The surface this nanobody covers is a largely helical patch on an ArsR/SmtB family transcription factor from Acidobacteriaceae. It mixes nonpolar side chains with a histidine and several charged groups, and it includes a helical glycine that leaves the target's backbone open to close approach.

Target sequence: MPGCEGRDALMNSMDELRAVQIARAFCDHTRFLIYKHIAELNEMRCQDICLGTSVCASTVSHHLKVLSESGLIESRREGQGVYYRTVPNSLRAYWRYLRMLESEGRPLRKISTATRRVPPAVQH

Starting nanobody: EVQLVESGGGLVQPGGSLRLSCVGSGRSFKHLVLGWYRQAPGQEPEFLARIGIIGGIDYADSVKGRFTISRDLAKSTVYLQMDYLKPEDTAVYYCNAYDVRTRRDAWGQGTQVTVSS

Co-folded model of the target and the binder:
Amino acid sequence: MPGCEGRDALMNSMDELRAVQIARAFCDHTRFLIYKHIAELNEMRCQDICLGTSVCASTVSHHLKVLSESGLIESRREGQGVYYRTVPNSLRAYWRYLRMLESEGRPLRKISTATRRVPPAVQH
Amino acid sequence: EVQLVESGGGLVQPGGSLRLSCVGSGRSFKHLVLGWYRQAPGQEPEFLARIGIIGGIDYADSVKGRFTISRDLAKSTVYLQMDYLKPEDTAVYYCNAYDVRTRRDAWGQGTQVTVSS
Repeated sequence: MPGCEGRDALMNSMDELRAVQIARAFCDHTRFLIYKHIAELNEMRCQDICLGTSVCASTVSHHLKVLSESGLIESRREGQGVYYRTVPNSLRAYWRYLRMLESEGRPLRKISTATRRVPPAVQH
Repeated sequence: EVQLVESGGGLVQPGGSLRLSCVGSGRSFKHLVLGWYRQAPGQEPEFLARIGIIGGIDYADSVKGRFTISRDLAKSTVYLQMDYLKPEDTAVYYCNAYDVRTRRDAWGQGTQVTVSS
């Protein structure tokens, strides 16, 4: 585990990087639809995602890889089948991050008060 | 389960066109793989076309370029536009819905298409 200063900076960077990865994952209509169906069904077999596609399974596999690398979905193997499901709380974490950005656009009452110091009123 | 009813079949001259419709009830189409098959007397059923849950489409080589599958999810309807019809297209045409959650198929009762002069 990194030191306090390194950990805080790394976690802020990872949160922003993760948010960008999720945004990129949603920027393809087909990929978004794949995610939507997995989320609505809780879990889907990879083979069923590929049924009725004019594209090959490698193209669907690429979409699933992008979704997986973003942290939105995860896979498991059962026998010769591969199954995908949504990662618990992953979308909620993304929503919270965006909400945090929205509230930072409003005037914040005490955004820097913890680190601000006013010189003592000596003679002052 | 989804219940499927085909319509739009009939008699048409060679080179003509028909549009088949298949209306579903009982369940939403959004998680169904939708397809069309046909069976001529004394022959095995033949796959024609399917449209997947994400909108991808497959056609059998025998009908590619002449048949077009489409769907309207709001109306729970899948269509098969058939152009440049030939006598060998004469068959009973069946609508199919495969539910990816249950891995079960539902079939319509079929509609007759006859291509004859």

Every structure and every change in binding described here is predicted by computation, and none has been measured. Residues are numbered sequentially along each chain, without an antibody numbering scheme. Each candidate makes substitutions in the running best, which at first is the starting nanobody. Both chains have a Gly52, so watch which one is meant.

## Candidate 1: G52I

The binder's Gly52, in CDR2, only grazes Leu51 and Gly52 of the target. What happens when G52I puts a branched side chain here?

Predicted binding is much weaker, and the starting design stays. No reliable bound arrangement emerges. There may be no room for a side chain, or the loop may need a backbone shape that glycine adopts most easily.

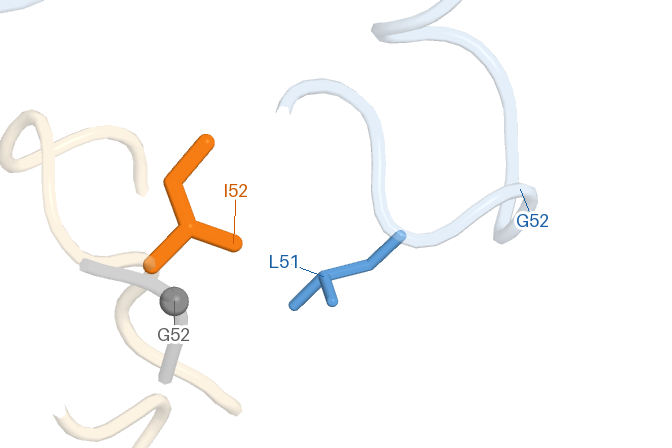
G52I is shown with the old residue in gray, the new one in orange, and the target's Leu51 and Gly52 in blue. These views use one predicted model apiece and draw its polar contacts as dashes; a bond that most other predictions lack is treated as absent in the text.

## Candidate 2: D58T

Further along CDR2, Asp58 rests against the target's Gly52. How does the binder fare when D58T replaces its charge with a neutral, branched side chain?

The substitution is expected to hurt and is dropped. The modelled complex is too uncertain to show what threonine touches, and the old contact does not explain the preference for aspartate.

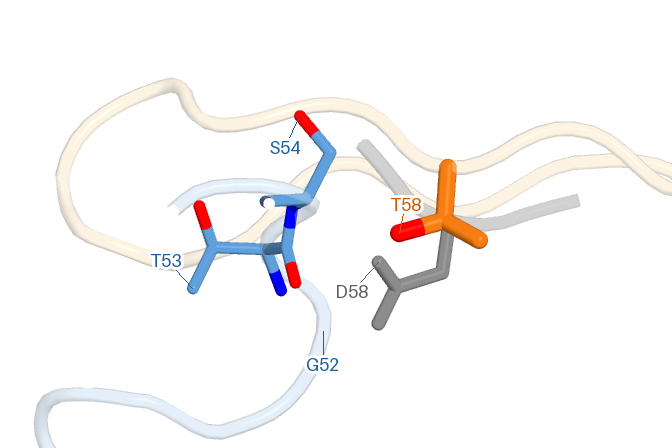
D58T is shown with the target's Gly52, Thr53 and Ser54.

## Candidate 3: I54L and G56R

In CDR2, Ile54 lies against the target's Ile34, while Gly56 brushes the target's Gly52 and Thr53. What follows if I54L moves a branch point and G56R adds a long, positive side chain?

Predicted binding is reduced, so neither is kept. The binder cannot be placed with confidence, and because the substitutions come together, either or both could be responsible.

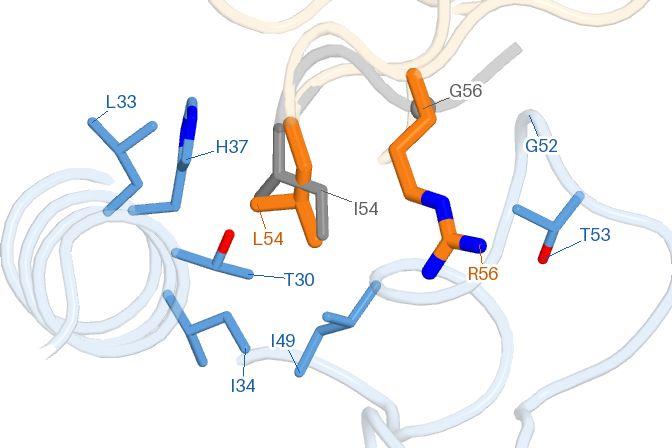
I54L and G56R appear with target residues including Thr30, Leu33, Ile34, Gly52 and Thr53.

## Candidate 4: G56K and D105N

G56K gives a lysine to the same CDR2 position, where glycine skims the target's Gly52 and Thr53. With it, D105N neutralizes a CDR3 aspartate that has no steady contact with the target. What would you expect of the pair?

Predicted binding is stronger, and both substitutions enter the running best. Lys56 lies against the target's Ser54, while Asn105 still makes no steady contact.

The interface also shifts. The binder's Val33 and Ile53 now press on the target's Gly52, and Ile53 forms a backbone-to-backbone hydrogen bond with it. In exchange, Ile53 leaves the target's Met44, Ile54 leaves the target's Ile34, and Tyr98 loses its hydrogen bond to the target's Asp48. A closer seating of CDR2 plausibly explains the gain, though neither substitution can be credited alone.

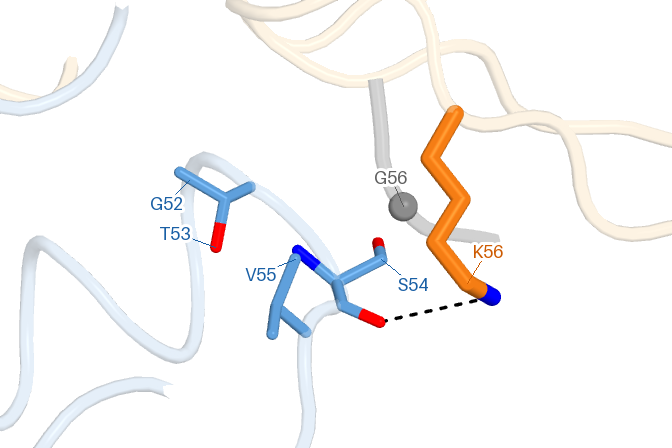
G56K is shown beside the target's Gly52, Thr53, Ser54 and Val55.

## Candidate 5: R101L

Arg101, in CDR3, leans on the target's Leu41. Does it matter if R101L makes that side chain wholly nonpolar?

Predicted binding is essentially unchanged, and the running best keeps arginine. Leu101 meets the same target leucine, which suggests that either side chain supplies enough hydrocarbon for this contact.

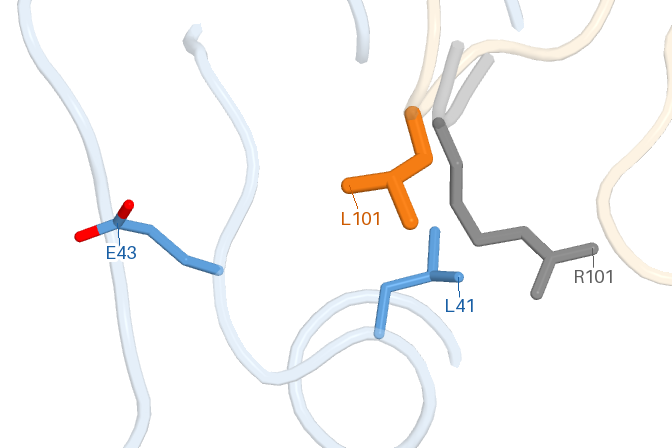
R101L is shown with the target's Leu41 and Glu43.

## Candidate 6: I53V

Ile53 in CDR2 nestles against the target's His37, Gly52 and Thr53, and its backbone hydrogen-bonds to that histidine and glycine. I53V shortens it by one carbon. How much difference does that make?

It makes a large one: predicted binding is far weaker, and isoleucine stays. No dependable complex is predicted. Valine has the same backbone groups, so the likely inference is that isoleucine's extra reach helps seat the loop where those bonds can form.

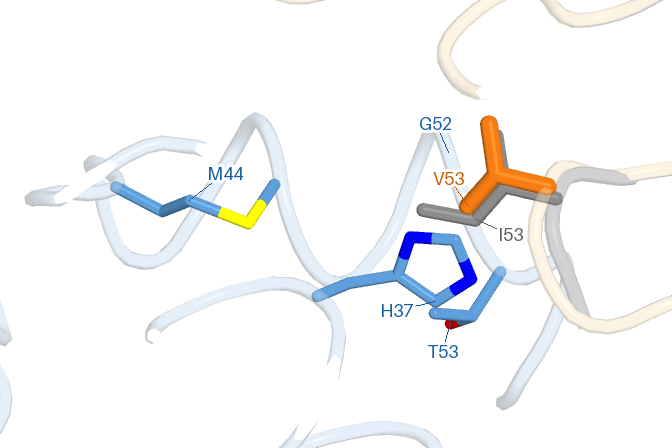
I53V appears with the target's His37, Met44, Gly52 and Thr53.

## Candidate 7: H31P

In CDR1, His31 hydrogen-bonds to the target's His37 and sits against it, along with the target's Glu40 and Leu41. What does the rigid ring introduced by H31P do here?

It is expected to hurt badly and is set aside. The binder's placement becomes uncertain. Proline cannot reproduce histidine's side-chain hydrogen bond and also restricts the backbone, and either effect could account for the loss.

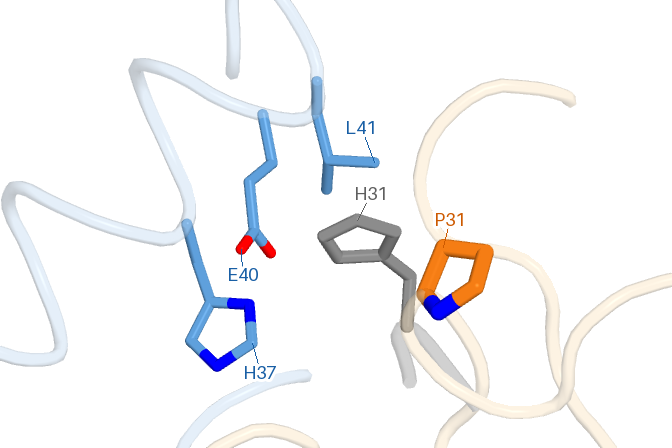
H31P is shown with the target's His37, Glu40 and Leu41.

## Candidate 8: I54L

In the running best, Ile54 of CDR2 touches the target's Thr30, Leu33 and Thr53. What does I54L do on its own, keeping the size but changing the shape?

Predicted binding is sharply reduced, and Ile54 remains. There is no trustworthy picture of the new contacts, but branching next to the backbone seems to matter. This substitution may also have contributed to the result of candidate 3, although the surrounding design differs.

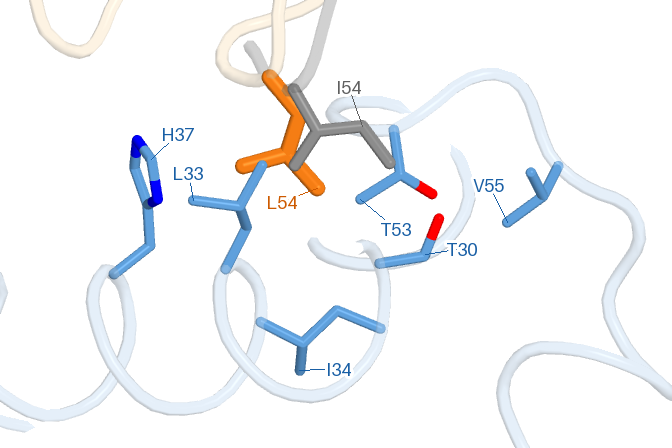
I54L appears with target residues including Thr30, Leu33, Ile34 and Thr53.

## Candidate 9: K56L

Lys56 in CDR2 lies along the target's Ser54. How does the shorter, uncharged side chain of K56L compare?

With leucine, predicted binding is much weaker, so lysine is retained. The complex cannot be modelled confidently. The flexible chain and charged tip of lysine may suit this polar loop better than a branched hydrocarbon does. Whether any positive residue would serve remains open, since arginine appears only together with I54L.

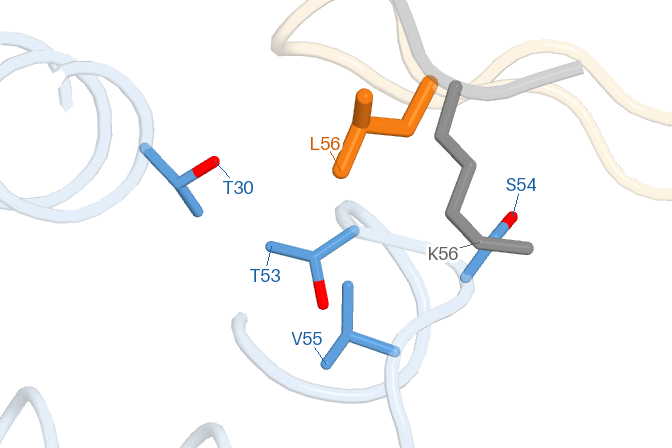
K56L is shown with the target's Thr30, Thr53, Ser54 and Val55.

## Candidate 10: Y98L

Tyr98 in CDR3 now makes only glancing contact with the target's Asp48 and Leu51. What comes of Y98L, which trades the aromatic ring for a smaller aliphatic group?

Predicted binding is improved, and this candidate becomes the running best. Leu98 settles against the target's Leu51, and the binder's Val100 gains contact with the target's Asp48, Leu51 and Gly52. Removing a bulky, poorly engaged ring probably lets CDR3 sit closer to the helix.

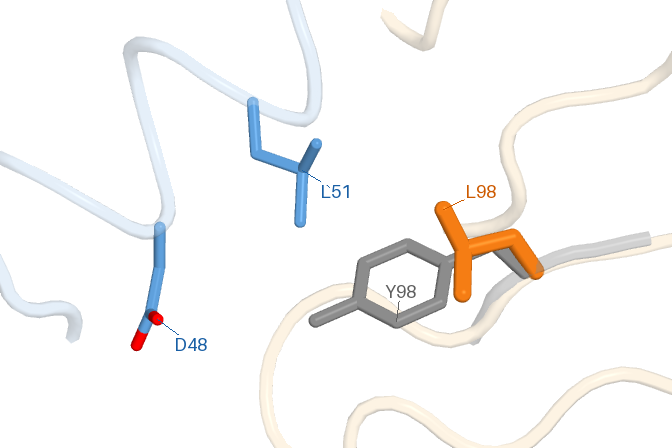
Y98L is shown beside the target's Asp48 and Leu51.

## Candidate 11: R103L

Arg103 in CDR3 forms a salt bridge with the target's Asp48 and touches its Leu51, but it also lies near the like charge of the target's Arg45. R103L removes both attraction and repulsion. Which way does the balance tip?

Predicted binding is far weaker, and arginine stays. Leu103 hardly reaches those target residues, and the binder's Val100 loses its newly gained contacts. The salt bridge apparently outweighs the repulsion and may hold the neighboring part of CDR3 in place.

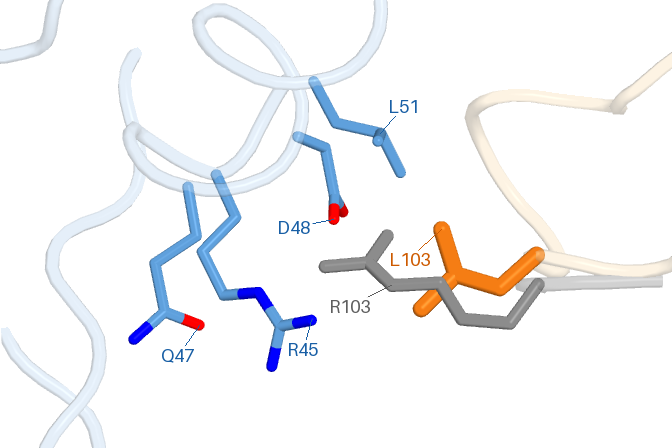
R103L appears with the target's Arg45, Gln47, Asp48 and Leu51.

## Candidate 12: R50H

Arg50 in CDR2 has only a faint contact with the target's Ser54. What changes when R50H offers a compact polar ring?

Predicted binding stays about level, and the substitution is not carried forward. His50 does hydrogen-bond to the target's Ser54. Such a bond may do little more than replace those that both groups would otherwise make with water.

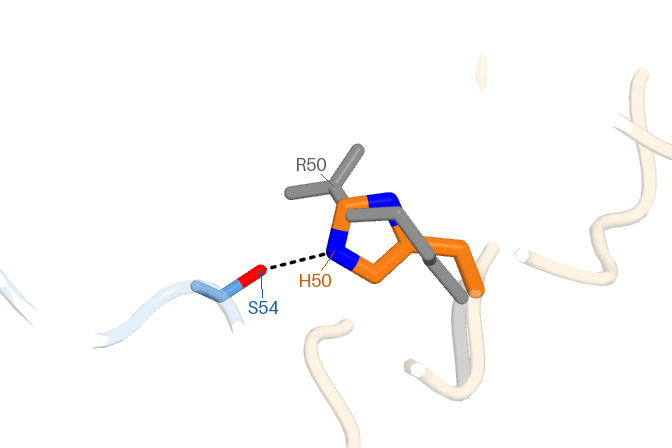
R50H is shown with the target's Ser54.

## Candidate 13: G52R

The binder's Gly52 in CDR2 is now just within reach of the target's Gly52. How does the position respond to G52R, with its flexible, charged side chain?

The substitution is expected to hurt greatly, and glycine is kept. No convincing bound position is found. Isoleucine and arginine differ widely yet fare alike, which points to limited space or a backbone requirement for glycine.

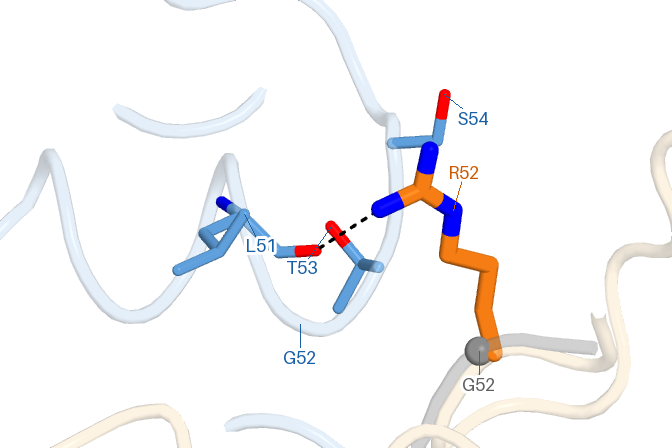
G52R appears with the target's Leu51, Gly52, Thr53 and Ser54.

## Candidate 14: I53D and R103K

I53D puts an acid in CDR2 where isoleucine meets the target's His37, Gly52 and Thr53. R103K keeps the positive charge in CDR3 where arginine pairs with the target's Asp48, beside its Leu51 and Arg45. What is their combined effect?

Predicted binding is greatly reduced, and both are discarded. The new contacts cannot be read reliably. Burying a charge at binder position 53 is a plausible cost, given that even valine fares poorly there, but the effect of lysine is not isolated.

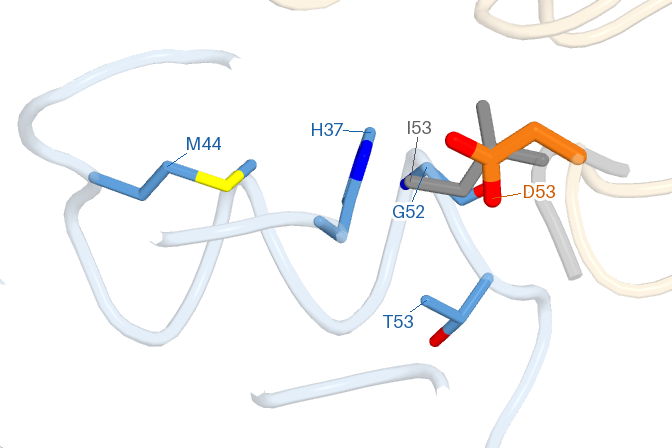
I53D is shown with the target's His37, Met44, Gly52 and Thr53.

## Candidate 15: V100P

Val100 in CDR3 rests on the target's Asp48, Leu51 and Gly52. What happens when V100P ties the side chain back into the backbone?

This substitution is expected to help, and it joins the running best. Pro100 keeps contact with the target's Leu51 and Gly52, though not Asp48, and the binder's Arg101 now reaches the target's Met44. Proline may steady CDR3 in a shape that fits while preserving a small nonpolar surface.

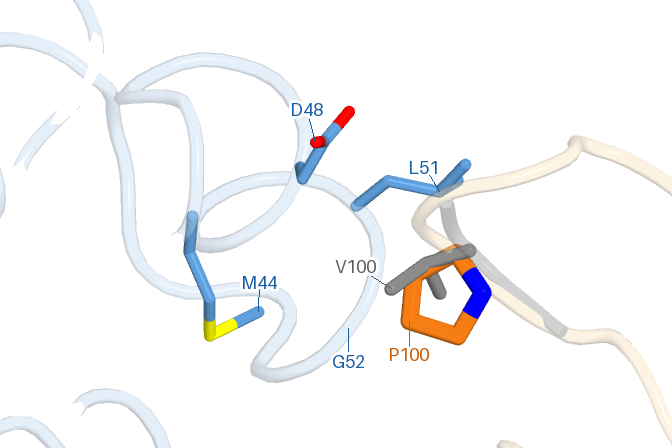
V100P appears with the target's Met44, Asp48, Leu51 and Gly52.

## What the target asks of a binder

The best design overall carries G56K, Y98L, V100P and D105N. Its predicted binding is much stronger than that of the starting nanobody, and its interface is modelled with confidence.

Final nanobody: EVQLVESGGGLVQPGGSLRLSCVGSGRSFKHLVLGWYRQAPGQEPEFLARIGIIGKIDYADSVKGRFTISRDLAKSTVYLQMDYLKPEDTAVYYCNALDPRTRRNAWGQGTQVTVSS

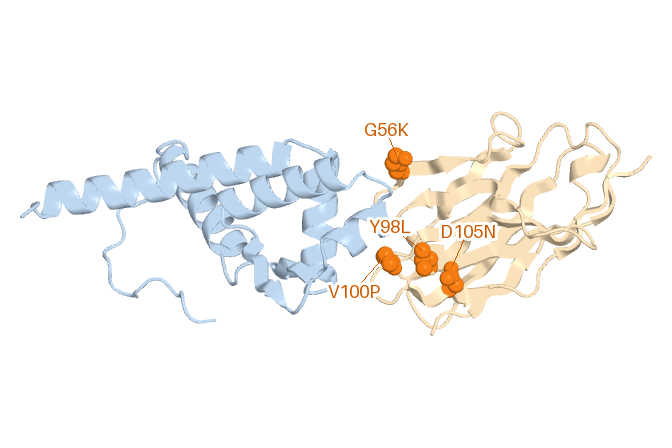
The whole final complex is shown with the target in pale blue, the binder in pale orange, and side chains that differ from the start as orange spheres.

The predictions favor a binder that fits closely around the target's His37 and its stretch from Asp48 to Ser54. In CDR1, that means His31 hydrogen-bonding to the target's His37, with Val33 against the target's Gly52. In CDR2, they favor glycine at 52, isoleucine at both 53 and 54, and lysine at 56, with the backbone of Ile53 bonded to the target's His37 and Gly52. In CDR3, they favor compact nonpolar residues, Leu98 and Pro100, over the target's Leu51, and Arg103 paired with the target's Asp48.

Binder positions 50 and 101 look more tolerant, at least of the alternatives tried. The predictions argue against adding bulk at binder position 52, reshaping either isoleucine even conservatively, placing proline at 31 or threonine at 58, and exchanging Lys56 or Arg103 for leucine. On this surface, they favor a nonpolar side chain only where its shape fits and no useful polar interaction is given up.